# A loop phenylalanine between two charged patches: an antibody Fv on an AraC/XylS-type domain

## The target surface and the starting pose

The most distinctive residue of this site is a phenylalanine in a target loop, which meets both chains of the antibody. On one side of it lies a group of arginines, on the other an aspartate. The target is an HTH araC/xylS-type domain-containing protein from Roseateles, and the sequence shown may be one domain of it. The binder is an antibody Fv, with a heavy variable domain (VH) and a light one (VL). Nothing described here has been made or tested in a laboratory: the structures are models, and every effect on binding is a prediction.

Target sequence: MCKLAQELSLHPVYLARAFCSHFRCSPGDFARQHRLQRAAKLLAHSRLSLSEVALDCGFFDQPHLSRTFRARFGMTPGEYRVRAG

Starting design: VH: QVQLVQSGAEVKKPGSSVKVSCKASGGTLKRYSVGWVRQAPGQGLEWVGSVYVLYGTPNYARKFQGRVTITADKSSNIAYMELTSLRFEDTAVYYCARQVVQVFSPGGGPLQYGMDVWGQGTTVTVSS VL: QSALTQPPSASGSPGQSVTISCTGTYNDVGDLIFVSWYQQHAGKVPKLMIFEDDERPSGVPDRFSGSKSGNTASLTVSGLQAEDEADYYCSSSLDDGARYVFGGGTKLTVL

Predicted structure:
């Protein structure tokens, strides 16, 4: 999914519609499954603030991003960004 | 801290219209929706409609379709709700509220989280 | 008529738990998605207590919890306190985001 989205130059929110039409899943389910992957890419490849990353990836706010990200990756988004740079 | 400040109370006659403003301070409304919710005296919350600020795309509750116009000016951080052909039952407190969009597609509506920041409310009274 | 049905009232004694339900009642509503819960004290603006079915905004105590199964969502208030006395509303995005609806509200009384 990340490789395909990158090749198509599509924002993940718009890709969710195309993906869900093909695989018969709800847009919400797609967003939940892929928002962390999108966030990790933005953290590694952009200078967006953590608040901007949260909103661009479909998180409620930065704390929501941070706790969801930590639960999956074992570190905060800020820590991840330091290691990715 | 983002705050939403609404325009002041309005007293209107039946058949007239009202336009309520909602200005954000301490942050931008860009990349958010602004929802409008009303509450008649002693009644529950009723969604009127919303606008995704960046694209200016509105959605309206069917009950208000044809009488409501919701707009936003992303550069000034102000959203507006205009309700026309006012009736006595339109007497209510009208709230604006900010919503984060989780998933959005052009031509479809945005799936949204709950309304996290609310304006103070604008009382609209329709009386003769 | 709301597309979301809540009981009109609920009650509990201090320290107890109370659960408030929210059920889609419109034939073409489908499963509820991204359910939120709001608390409104008399004369005050609503406050978001739960988003995305079971997530809490910062500052909301963990004694407020949400859950959802299919077409029914629940708000559970544990360790009930006097200040929990308020009206509670569920909400959901419907029709792929074309609609946003509130339940009819539940008046919670602390006995």
């Amino acid at each position: 999914m990340c490789k395909l989205a990158q090749e198509l130059s599509l924002h993940p929110v718009y890709l969710a519609r195309a993906f869900c039409s093909h695989f018969r899943c709800s847009p919400g389910d797609f967003a939940r499954q892929h928002r962390l992957q999108r966030a990790a890419k933005l953290l590694a490849h952009s200078r967006l603030s953590l608040s901007e990353v949260a909103l661009d990836c479909g998180f409620f706010d930065q704390p929501h991003l941070s706790r969801t990200f930590r639960a999956r990756f074992g570190m905060t988004p800020g820590e991840y960004r330091v290691r990715a740079g | 801290q983002v705050q939403l400040v609404q325009s002041g109370a309005e007293v209107k006659k039946p058949g007239s219209s009202v336009k309520v403003s909602c200005k954000a301070s301490g942050g931008t409304l860009k990349r958010y929706s602004v929802g409008w919710v009303r509450q008649a005296p002693g009644q529950g919350l009723e969604w009127v409609g919303s606008v995704y600020v960046l694209y200016g795309t509105p959605n309206y509750a069917r009950k208000f379709q044809g009488r409501v116009t919701i707009t936003a000016d992303k550069s000034s951080n102000i959203a507006y709700m205009e309700l026309t052909s006012l009736r006595f039952e339109d007497t209510a407190v009208y709230y604006c509220a900010r919503q984060v969009v989780q998933v959005f597609s052009p031509g479809g509506g945005p799936l949204q989280y709950g309304m996290d920041v609310w304006g103070q409310g604008t009382t609209v009274t329709v009386s003769s | 008529q709301s597309a979301l049905t809540q009981p009109p009232s609920a009650s509990g004694s201090p320290g107890q738990s109370v659960t408030i339900s929210c059920t889609g009642t419109y034939n073409d509503v489908g499963d509820l998605i991204f359910v939120s819960w709001y608390q409104q004290h008399a004369g005050k603006v609503p406050k978001l207590m739960i988003f995305e079915d079971d997530e809490r905004p910062s500052g909301v105590p963990d004694r407020f919890s949400g859950s959802k199964s299919g077409n029914t969502a629940s708000l559970t208030v544990s360790g009930l306190q006097a200040e929990d006395e308020a009206d509670y509303y569920c909400s959901s995005s419907l029709d792929d985001g074309a609609r946003y609806v509130f339940g009819g509200g539940t008046k919670l009384t602390v006995l």

Numbering runs sequentially along each chain, so it differs from the usual antibody schemes.

The phenylalanine is target Phe60. In the starting model it touches VH Val100, Tyr113 and Asp116, and VL Leu48 and Phe51. VL Glu52, Asp53 and Glu55 form salt bridges with target Arg32, Arg35 and Arg67. On the VH side, Arg31 pairs with target Asp56. Each variant below is compared with the parent sequence, meaning the best design so far.

## CDR-L2 and the CDR-H3 loop

The first variant combines VH Gly108 to Trp, in CDR-H3, with VL Glu52 to Tyr, in CDR-L2. Gly108 only grazes target Arg17, while Glu52 lies against Arg32 and forms salt bridges with Arg32 and Arg35. The variant ranks worse, and the parent sequence stays. The model settles on no reliable placement, so new contacts cannot be read. Tyr has no negative charge to offer the arginines, a likely part of the reason, though the Trp may contribute.

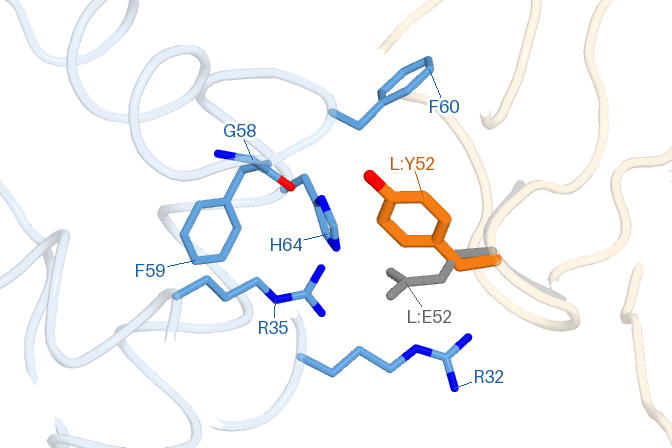
Close-up of VL Glu52 to Tyr laid onto the earlier design's pose, with the old side chain gray, the new one orange, and target residues including Arg32, Arg35 and Phe60 blue. Here and below, any dashes link polar atoms that lie close in one sampled model; the text counts only contacts that most of the models share.

The next variant places two tyrosines in CDR-H3: VH Leu111 to Tyr and Gly114 to Tyr. Leu111 has a slight contact with target Gly28, and Gly114 a slight one with Phe60. By the model, this variant is less likely to bind than the parent sequence, which is kept. Its pose is too uncertain to show what either tyrosine touches. Both substitutions add bulk, so crowding is a plausible cause, but the pair cannot be separated.

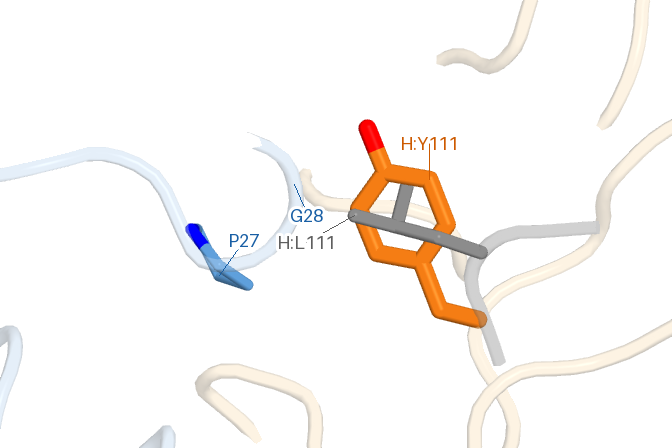
Close-up of VH Leu111 to Tyr laid onto the earlier design's pose, with target Pro27 and Gly28.

In CDR-L2, VL Arg56 to Lys is joined by Pro57 to Gly. Arg56 comes near target Arg67, and Pro57 near Phe60, both only lightly. The pair is predicted to be harmful, and the parent sequence is unchanged. No dependable new contacts emerge. Lys keeps the positive charge of Arg, whereas Gly gives up the nonpolar side chain beside Phe60; that loss may matter more, but the original contacts are too slight to settle it.

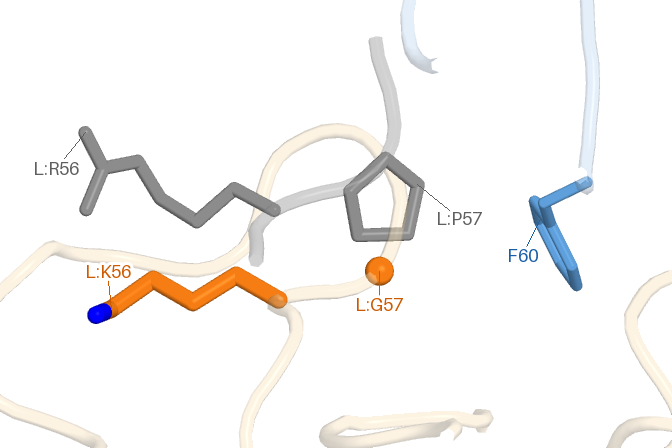
Close-up of VL Arg56 to Lys and Pro57 to Gly, with target Phe60.

VL Glu52 to Trp is a single substitution. The glutamate being replaced holds salt bridges to target Arg32 and Arg35. The variant is expected to be a weaker binder, so Glu52 remains in the parent sequence. The model gives no trustworthy position for the Trp. Because nothing else changes, the result can be assigned to this position: a large, uncharged ring probably does not make up for a negative charge facing two arginines.

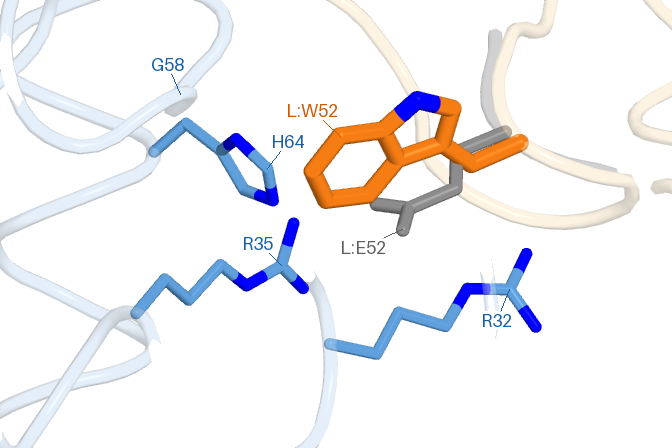
Close-up of VL Glu52 to Trp laid onto the earlier design's pose, with target Arg32, Arg35, Gly58 and His64.

Two VH substitutions come together next, Arg31 to Trp in CDR-H1 and Pro106 to Asp in CDR-H3. Arg31 forms a salt bridge with target Asp56, and Pro106 rests against Tyr14. This variant ranks lower, leaving the parent sequence in place. Its modelled interface is not defined well enough to list new partners. Trp cannot supply the positive charge that pairs with Asp56, which may explain some of the loss; the share due to Asp106 is unknown.

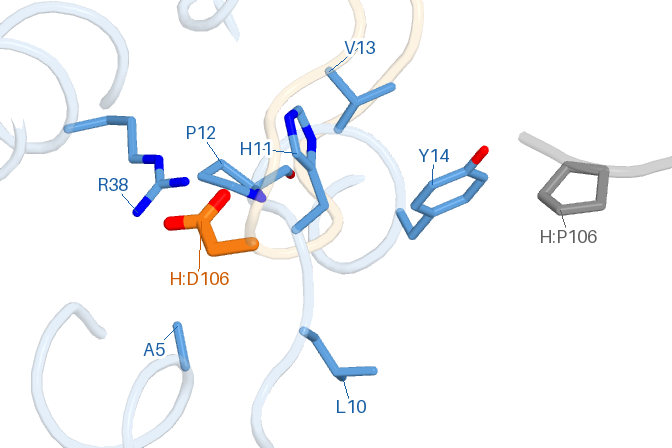
Close-up of VH Pro106 to Asp laid onto the earlier design's pose, with target residues including His11, Pro12 and Tyr14.

## The middle of CDR-H3

VH Ser105 to Lys changes a CDR-H3 residue that has no lasting contact with the target. The variant ranks far better and becomes the new parent sequence. Lys105 itself only skims target Gln6 and Ser9, but the whole pose shifts. The Gln102 side chain now hydrogen-bonds to the backbone of Ala31, while Phe104 reaches Pro12 and makes a hydrogen bond to Gln6 through its own backbone. Tyr113 gives up its hydrogen bond to the Gly58 backbone and its contacts with Gly58 and Phe59. The benefit seems to come from this rearrangement more than from the lysine's own contacts, and why Lys favors it is not clear.

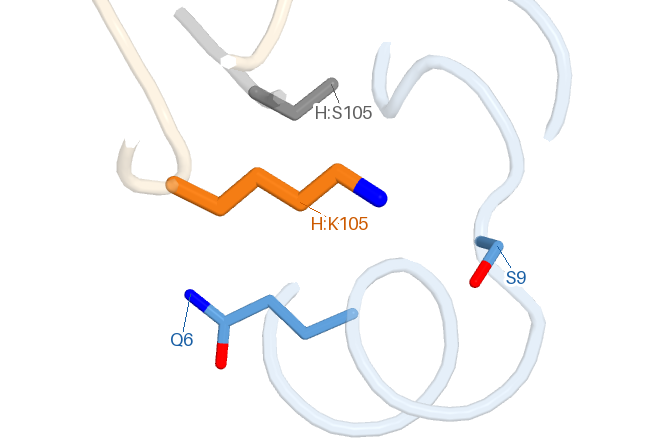
Close-up of VH Ser105 to Lys, with the old binder laid onto the new pose, and target Gln6 and Ser9.

VH Phe104 to Trp acts on the residue that now lies against target Pro12, Ala31 and His34, with its backbone hydrogen-bonded to Gln6. The variant ranks far worse, and Phe104 is retained. No reliable set of contacts replaces the old one. Trp is also aromatic, so the larger size of its side chain is the likelier problem.

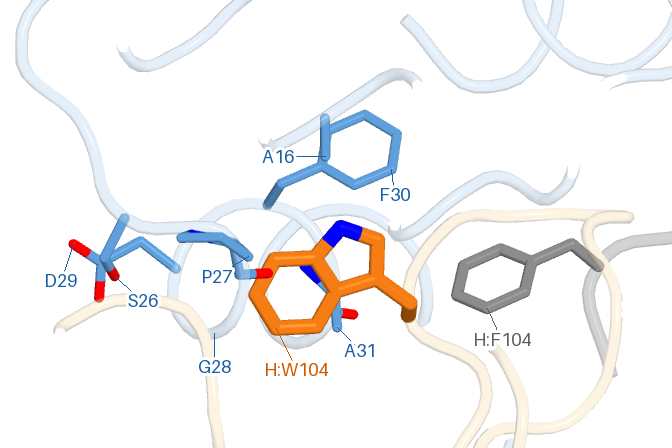
Close-up of VH Phe104 to Trp laid onto the earlier design's pose, with target residues including Pro27, Phe30 and Ala31.

The following variant carries VH Val101 to Asn and VL Glu52 to His. Val101 makes a minor contact with target Gly58; Glu52 still bridges to Arg32 and Arg35. Together the substitutions are predicted to be strongly harmful, and neither is carried forward. The computed pose is too unsure to interpret. Histidine cannot provide the negative charge of glutamate, which would weaken the match to the arginines, but a contribution from Asn101 is not excluded.

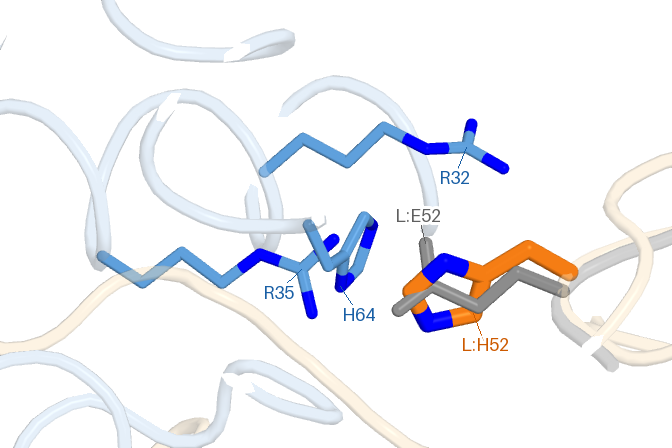
Close-up of VL Glu52 to His laid onto the earlier design's pose, with target Arg32, Arg35 and His64.

VH Gly109 to Ser is paired with VL Phe51 to Arg. The backbone of Gly109 hydrogen-bonds to target His11, and Phe51, a framework residue, sits against Phe60 and His64. By the model, the variant is much less likely to bind; the parent sequence stands. No new contacts can be assigned with confidence. Arg removes an aromatic ring beside Phe60 and brings positive charge toward an arginine-rich surface, a probable mismatch, although Ser109 changes at the same time.

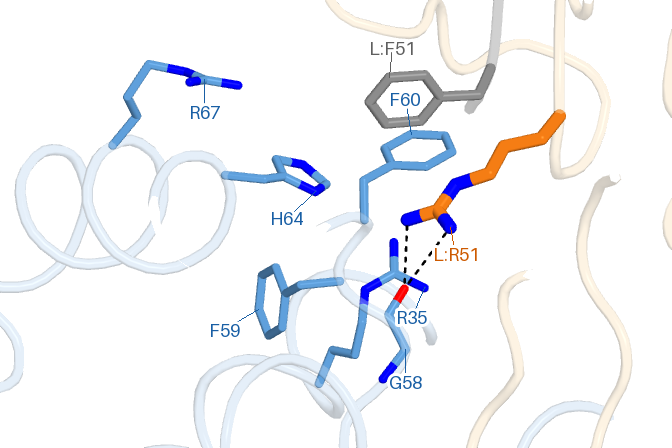
Close-up of VL Phe51 to Arg, with target residues including Arg35, Phe60, His64 and Arg67.

Two aromatic positions of CDR-H3 change at once in VH Phe104 to Thr with Tyr113 to Trp. Phe104 covers target Pro12, Ala31 and His34, whereas Tyr113 now has only faint contacts with Ala31, Arg35 and Gly58. The variant is expected to be a far weaker binder and is not adopted. What the new side chains touch remains unresolved. Thr is small and has no ring to fill the place of Phe104, a plausible cause that the accompanying Trp113 keeps from being certain.

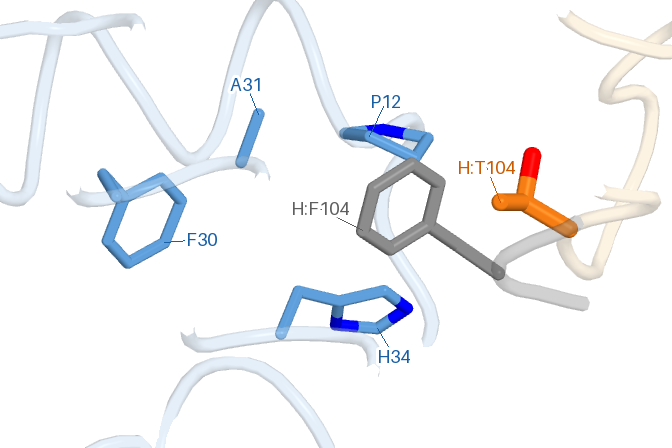
Close-up of VH Phe104 to Thr, with target Pro12, Phe30, Ala31 and His34.

## The light-chain side

VL Phe51 to Thr occurs alongside Asp96 to Asn in CDR-L3. Phe51 faces target Phe60 and His64, and Asp96 approaches His11 only loosely. The variant ranks far lower than the parent sequence, which continues unchanged. The model offers no firm pose for it. Thr lacks the aromatic surface that Phe51 lends to Phe60, and this is the more likely source of the loss, given how little Asp96 touches.

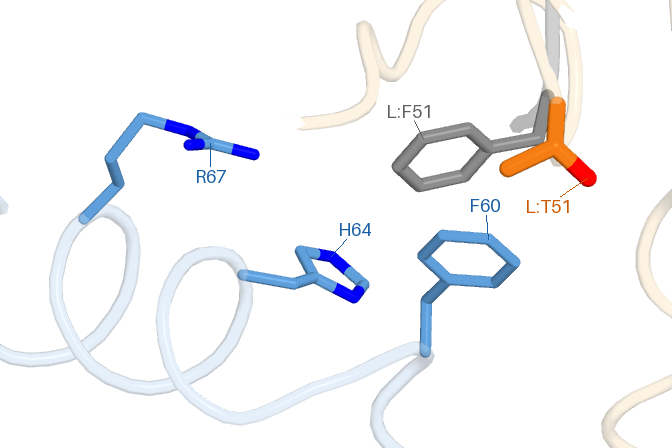
Close-up of VL Phe51 to Thr, with target Phe60, His64 and Arg67.

Next come VL Phe34 to Trp, in CDR-L1, and Glu52 to Lys. Phe34 lies against target Gly28, Ala31 and Arg32; Glu52 forms its salt bridges with Arg32 and Arg35. This pair ranks much worse, so both original residues stay. Replacement contacts cannot be identified. Lys reverses the charge at position 52 and should repel the two arginines, while the larger Trp34 may add to the effect.

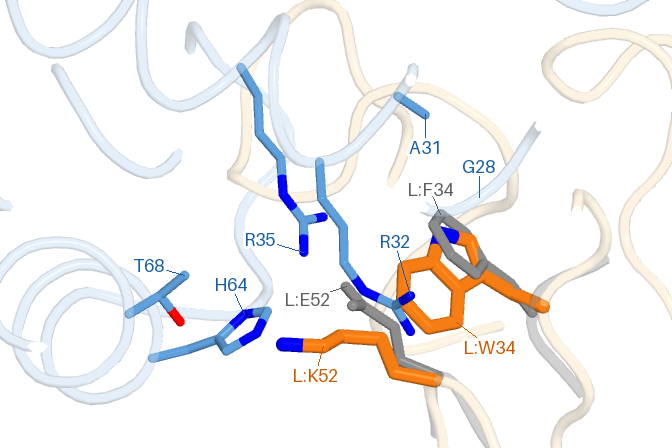
Close-up of VL Phe34 to Trp and Glu52 to Lys laid onto the earlier design's pose, with target residues including Gly28, Arg32 and Arg35.

## CDR-H3 between His11 and Phe60, with CDR-H1

VH Gly108 to Asp and Tyr113 to Asn both lie in CDR-H3. Gly108 has no stable partner on the target, and Tyr113 only lightly meets Ala31, Arg35 and Gly58. The variant ranks better, and both substitutions enter the parent sequence. Asp108 now rests on target Pro12, Asn113 on Phe60, and Phe104 adds Val13. In exchange, Phe104 loses its backbone hydrogen bond to Gln6, and VL Pro57 its contact with Phe60. Asn is smaller than Tyr and may fit more easily beside Phe60, but the two substitutions are not told apart.

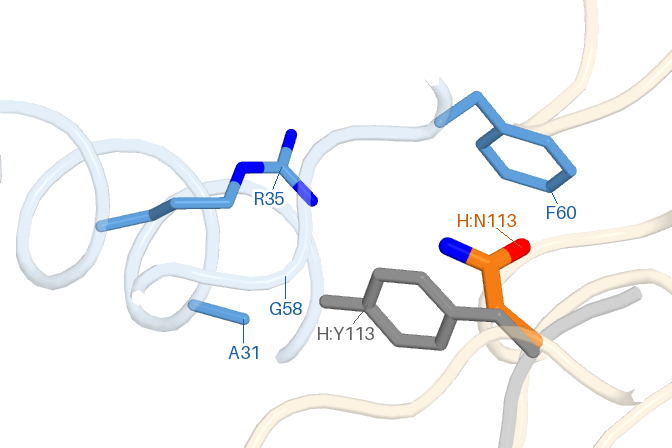
Close-up of VH Tyr113 to Asn, with target Ala31, Arg35, Gly58 and Phe60.

VH Arg31 to Gln is combined with VL Phe51 to Thr. Arg31 lies along target Leu55 and Asp56 and forms a salt bridge with Asp56; Phe51 keeps its place against Phe60 and His64. The combination is predicted to be very harmful, and the parent sequence is retained. Its contacts cannot be modelled with confidence. Gln is polar but uncharged, so it cannot replace the salt bridge, and Thr again lacks a ring. Either loss could be responsible.

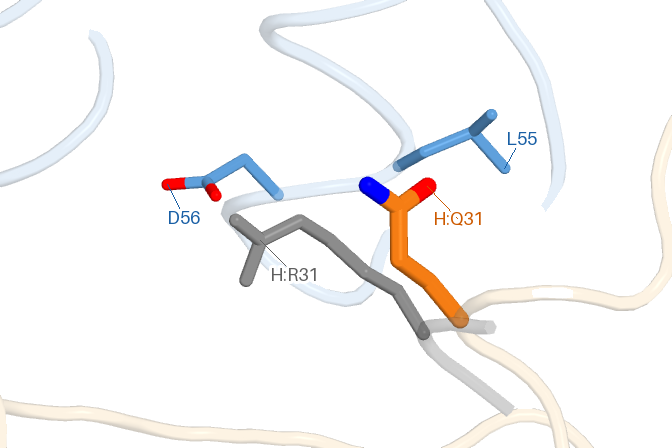
Close-up of VH Arg31 to Gln, with target Leu55 and Asp56.

VH Gly109 to Pro and Asp116 to Leu form the next pair. Gly109 makes a light contact with target His11, and Asp116 leans on Phe60. The result is about level with the parent sequence, which is kept. Pro109 now sits against His11, but Leu116 finds no lasting partner, and Leu111 loses Val13. The gain at His11 may offset the losses elsewhere.

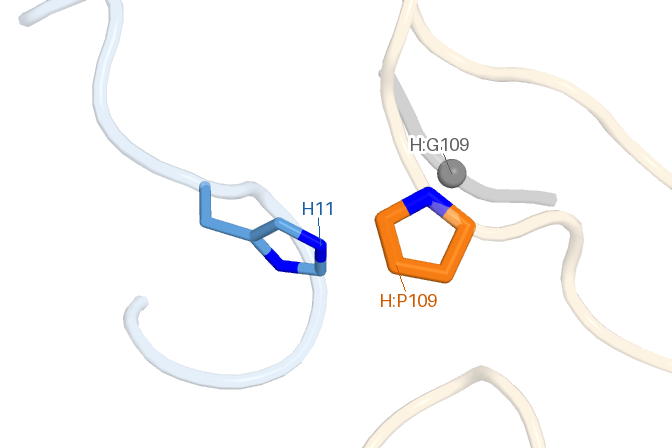
Close-up of VH Gly109 to Pro, with target His11.

## Both chains around the arginines and Phe60

VL Glu52 to Leu appears with Ser93 to Asp, in CDR-L3. Glu52 bridges to target Arg32 and Arg35 and adds a backbone hydrogen bond to Arg32; Ser93 has no settled contact. This variant ranks far below the parent sequence, and neither substitution is kept. No dependable pose is available. Leu is uncharged and cannot form the salt bridges, the likeliest reason, with the effect of Asp93 left open.

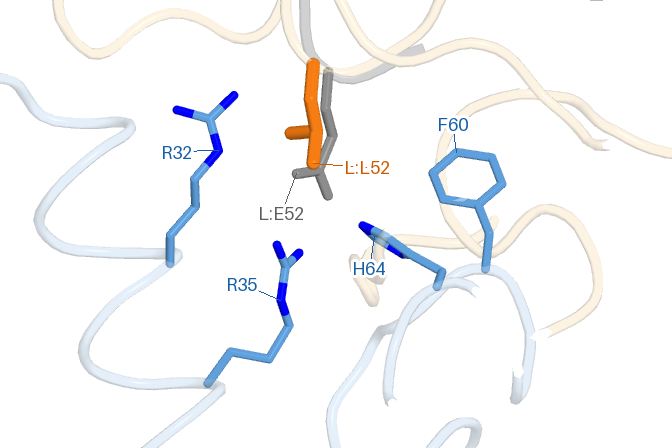
Close-up of VL Glu52 to Leu laid onto the earlier design's pose, with target Arg32, Arg35, Phe60 and His64.

VH Asp116 to Leu now stands alone, again replacing a residue that touches target Phe60. By itself it is far less likely to bind, according to the model, and Asp116 remains. The new side chain has no reliable placement. Since the same substitution is nearly neutral beside Gly109 to Pro, the proline may compensate for it, but the contacts do not show how.

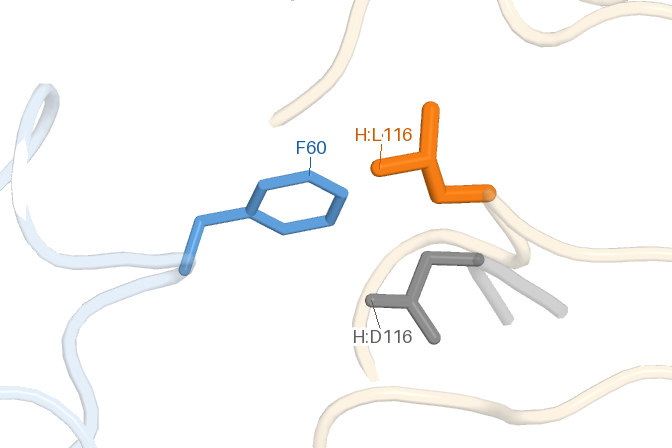
Close-up of VH Asp116 to Leu, with target Phe60.

VH Gln99 to Phe and Gly109 to Pro come together in CDR-H3. Gln99 has no steady contact, and Gly109 lightly meets target His11. The variant ranks better, and both substitutions join the parent sequence. Phe99 still finds no partner on the target, while the Pro109 backbone hydrogen-bonds to His11. Elsewhere, VH Arg31 adds a salt bridge to target Glu52, and Val100 gains Leu55. Leu111 loses Val13, VL Phe34 loses Ala31, and VL Asp96 loses Tyr14. The added pairing of opposite charges probably helps, though how these substitutions bring it about is unclear.

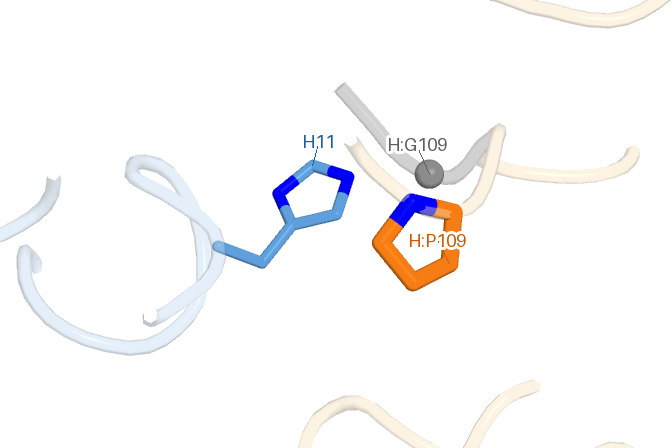
Close-up of VH Gly109 to Pro, with target His11.

## The overall best design

This parent sequence is the best of the series and ranks far better than the starting design. It carries five VH substitutions: Gln99 to Phe, Ser105 to Lys, Gly108 to Asp, Gly109 to Pro and Tyr113 to Asn. VL is unchanged.

Final design: VH: QVQLVQSGAEVKKPGSSVKVSCKASGGTLKRYSVGWVRQAPGQGLEWVGSVYVLYGTPNYARKFQGRVTITADKSSNIAYMELTSLRFEDTAVYYCARFVVQVFKPGDPPLQNGMDVWGQGTTVTVSS VL: QSALTQPPSASGSPGQSVTISCTGTYNDVGDLIFVSWYQQHAGKVPKLMIFEDDERPSGVPDRFSGSKSGNTASLTVSGLQAEDEADYYCSSSLDDGARYVFGGGTKLTVL

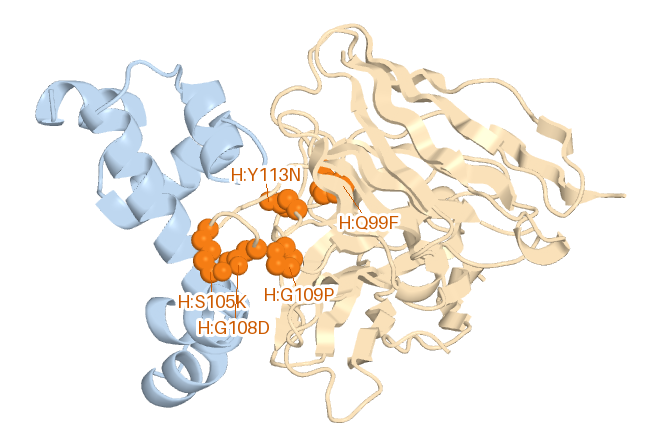
The whole final complex, with the target pale blue, the binder pale orange, and the side chains that differ from the start as orange spheres.

## What this target wants from a binder

The predictions favor negative charge from VL against the target's arginines. Glu52 is the clearest case: Tyr, Trp, His, Lys and Leu all rank worse there, and Trp does so alone. In the final model, Asp53, Glu55 and Asp95 also form salt bridges, with Arg32, Arg67 and Arg17, but none of them is varied. Across the site the preference reverses. VH Arg31 faces target Glu52 and Asp56, and a positive charge appears to suit it; the variants with Trp or Gln there rank worse, each alongside another substitution.

Around target Phe60, the predictions favor an aromatic side chain at VL Phe51. Arg and Thr fare badly, though never alone. VH Asp116 is best kept, since Leu is strongly harmful by itself, despite being tolerated with Pro109. Asn at VH 113 is the favored choice so far, judged only in combination.

Against Pro12, Val13, Ala31 and His34, phenylalanine at VH 104 seems close to the right size: Trp alone ranks far worse, as does Thr beside a second substitution. Lys at VH 105 has the best-isolated benefit, even though it touches little itself. Pro109 and Asp108 occur in the best design, but their separate effects remain unknown.

What the predictions advise against is removing or reversing charge where it meets its opposite, and changing the size of the aromatic side chain at VH 104.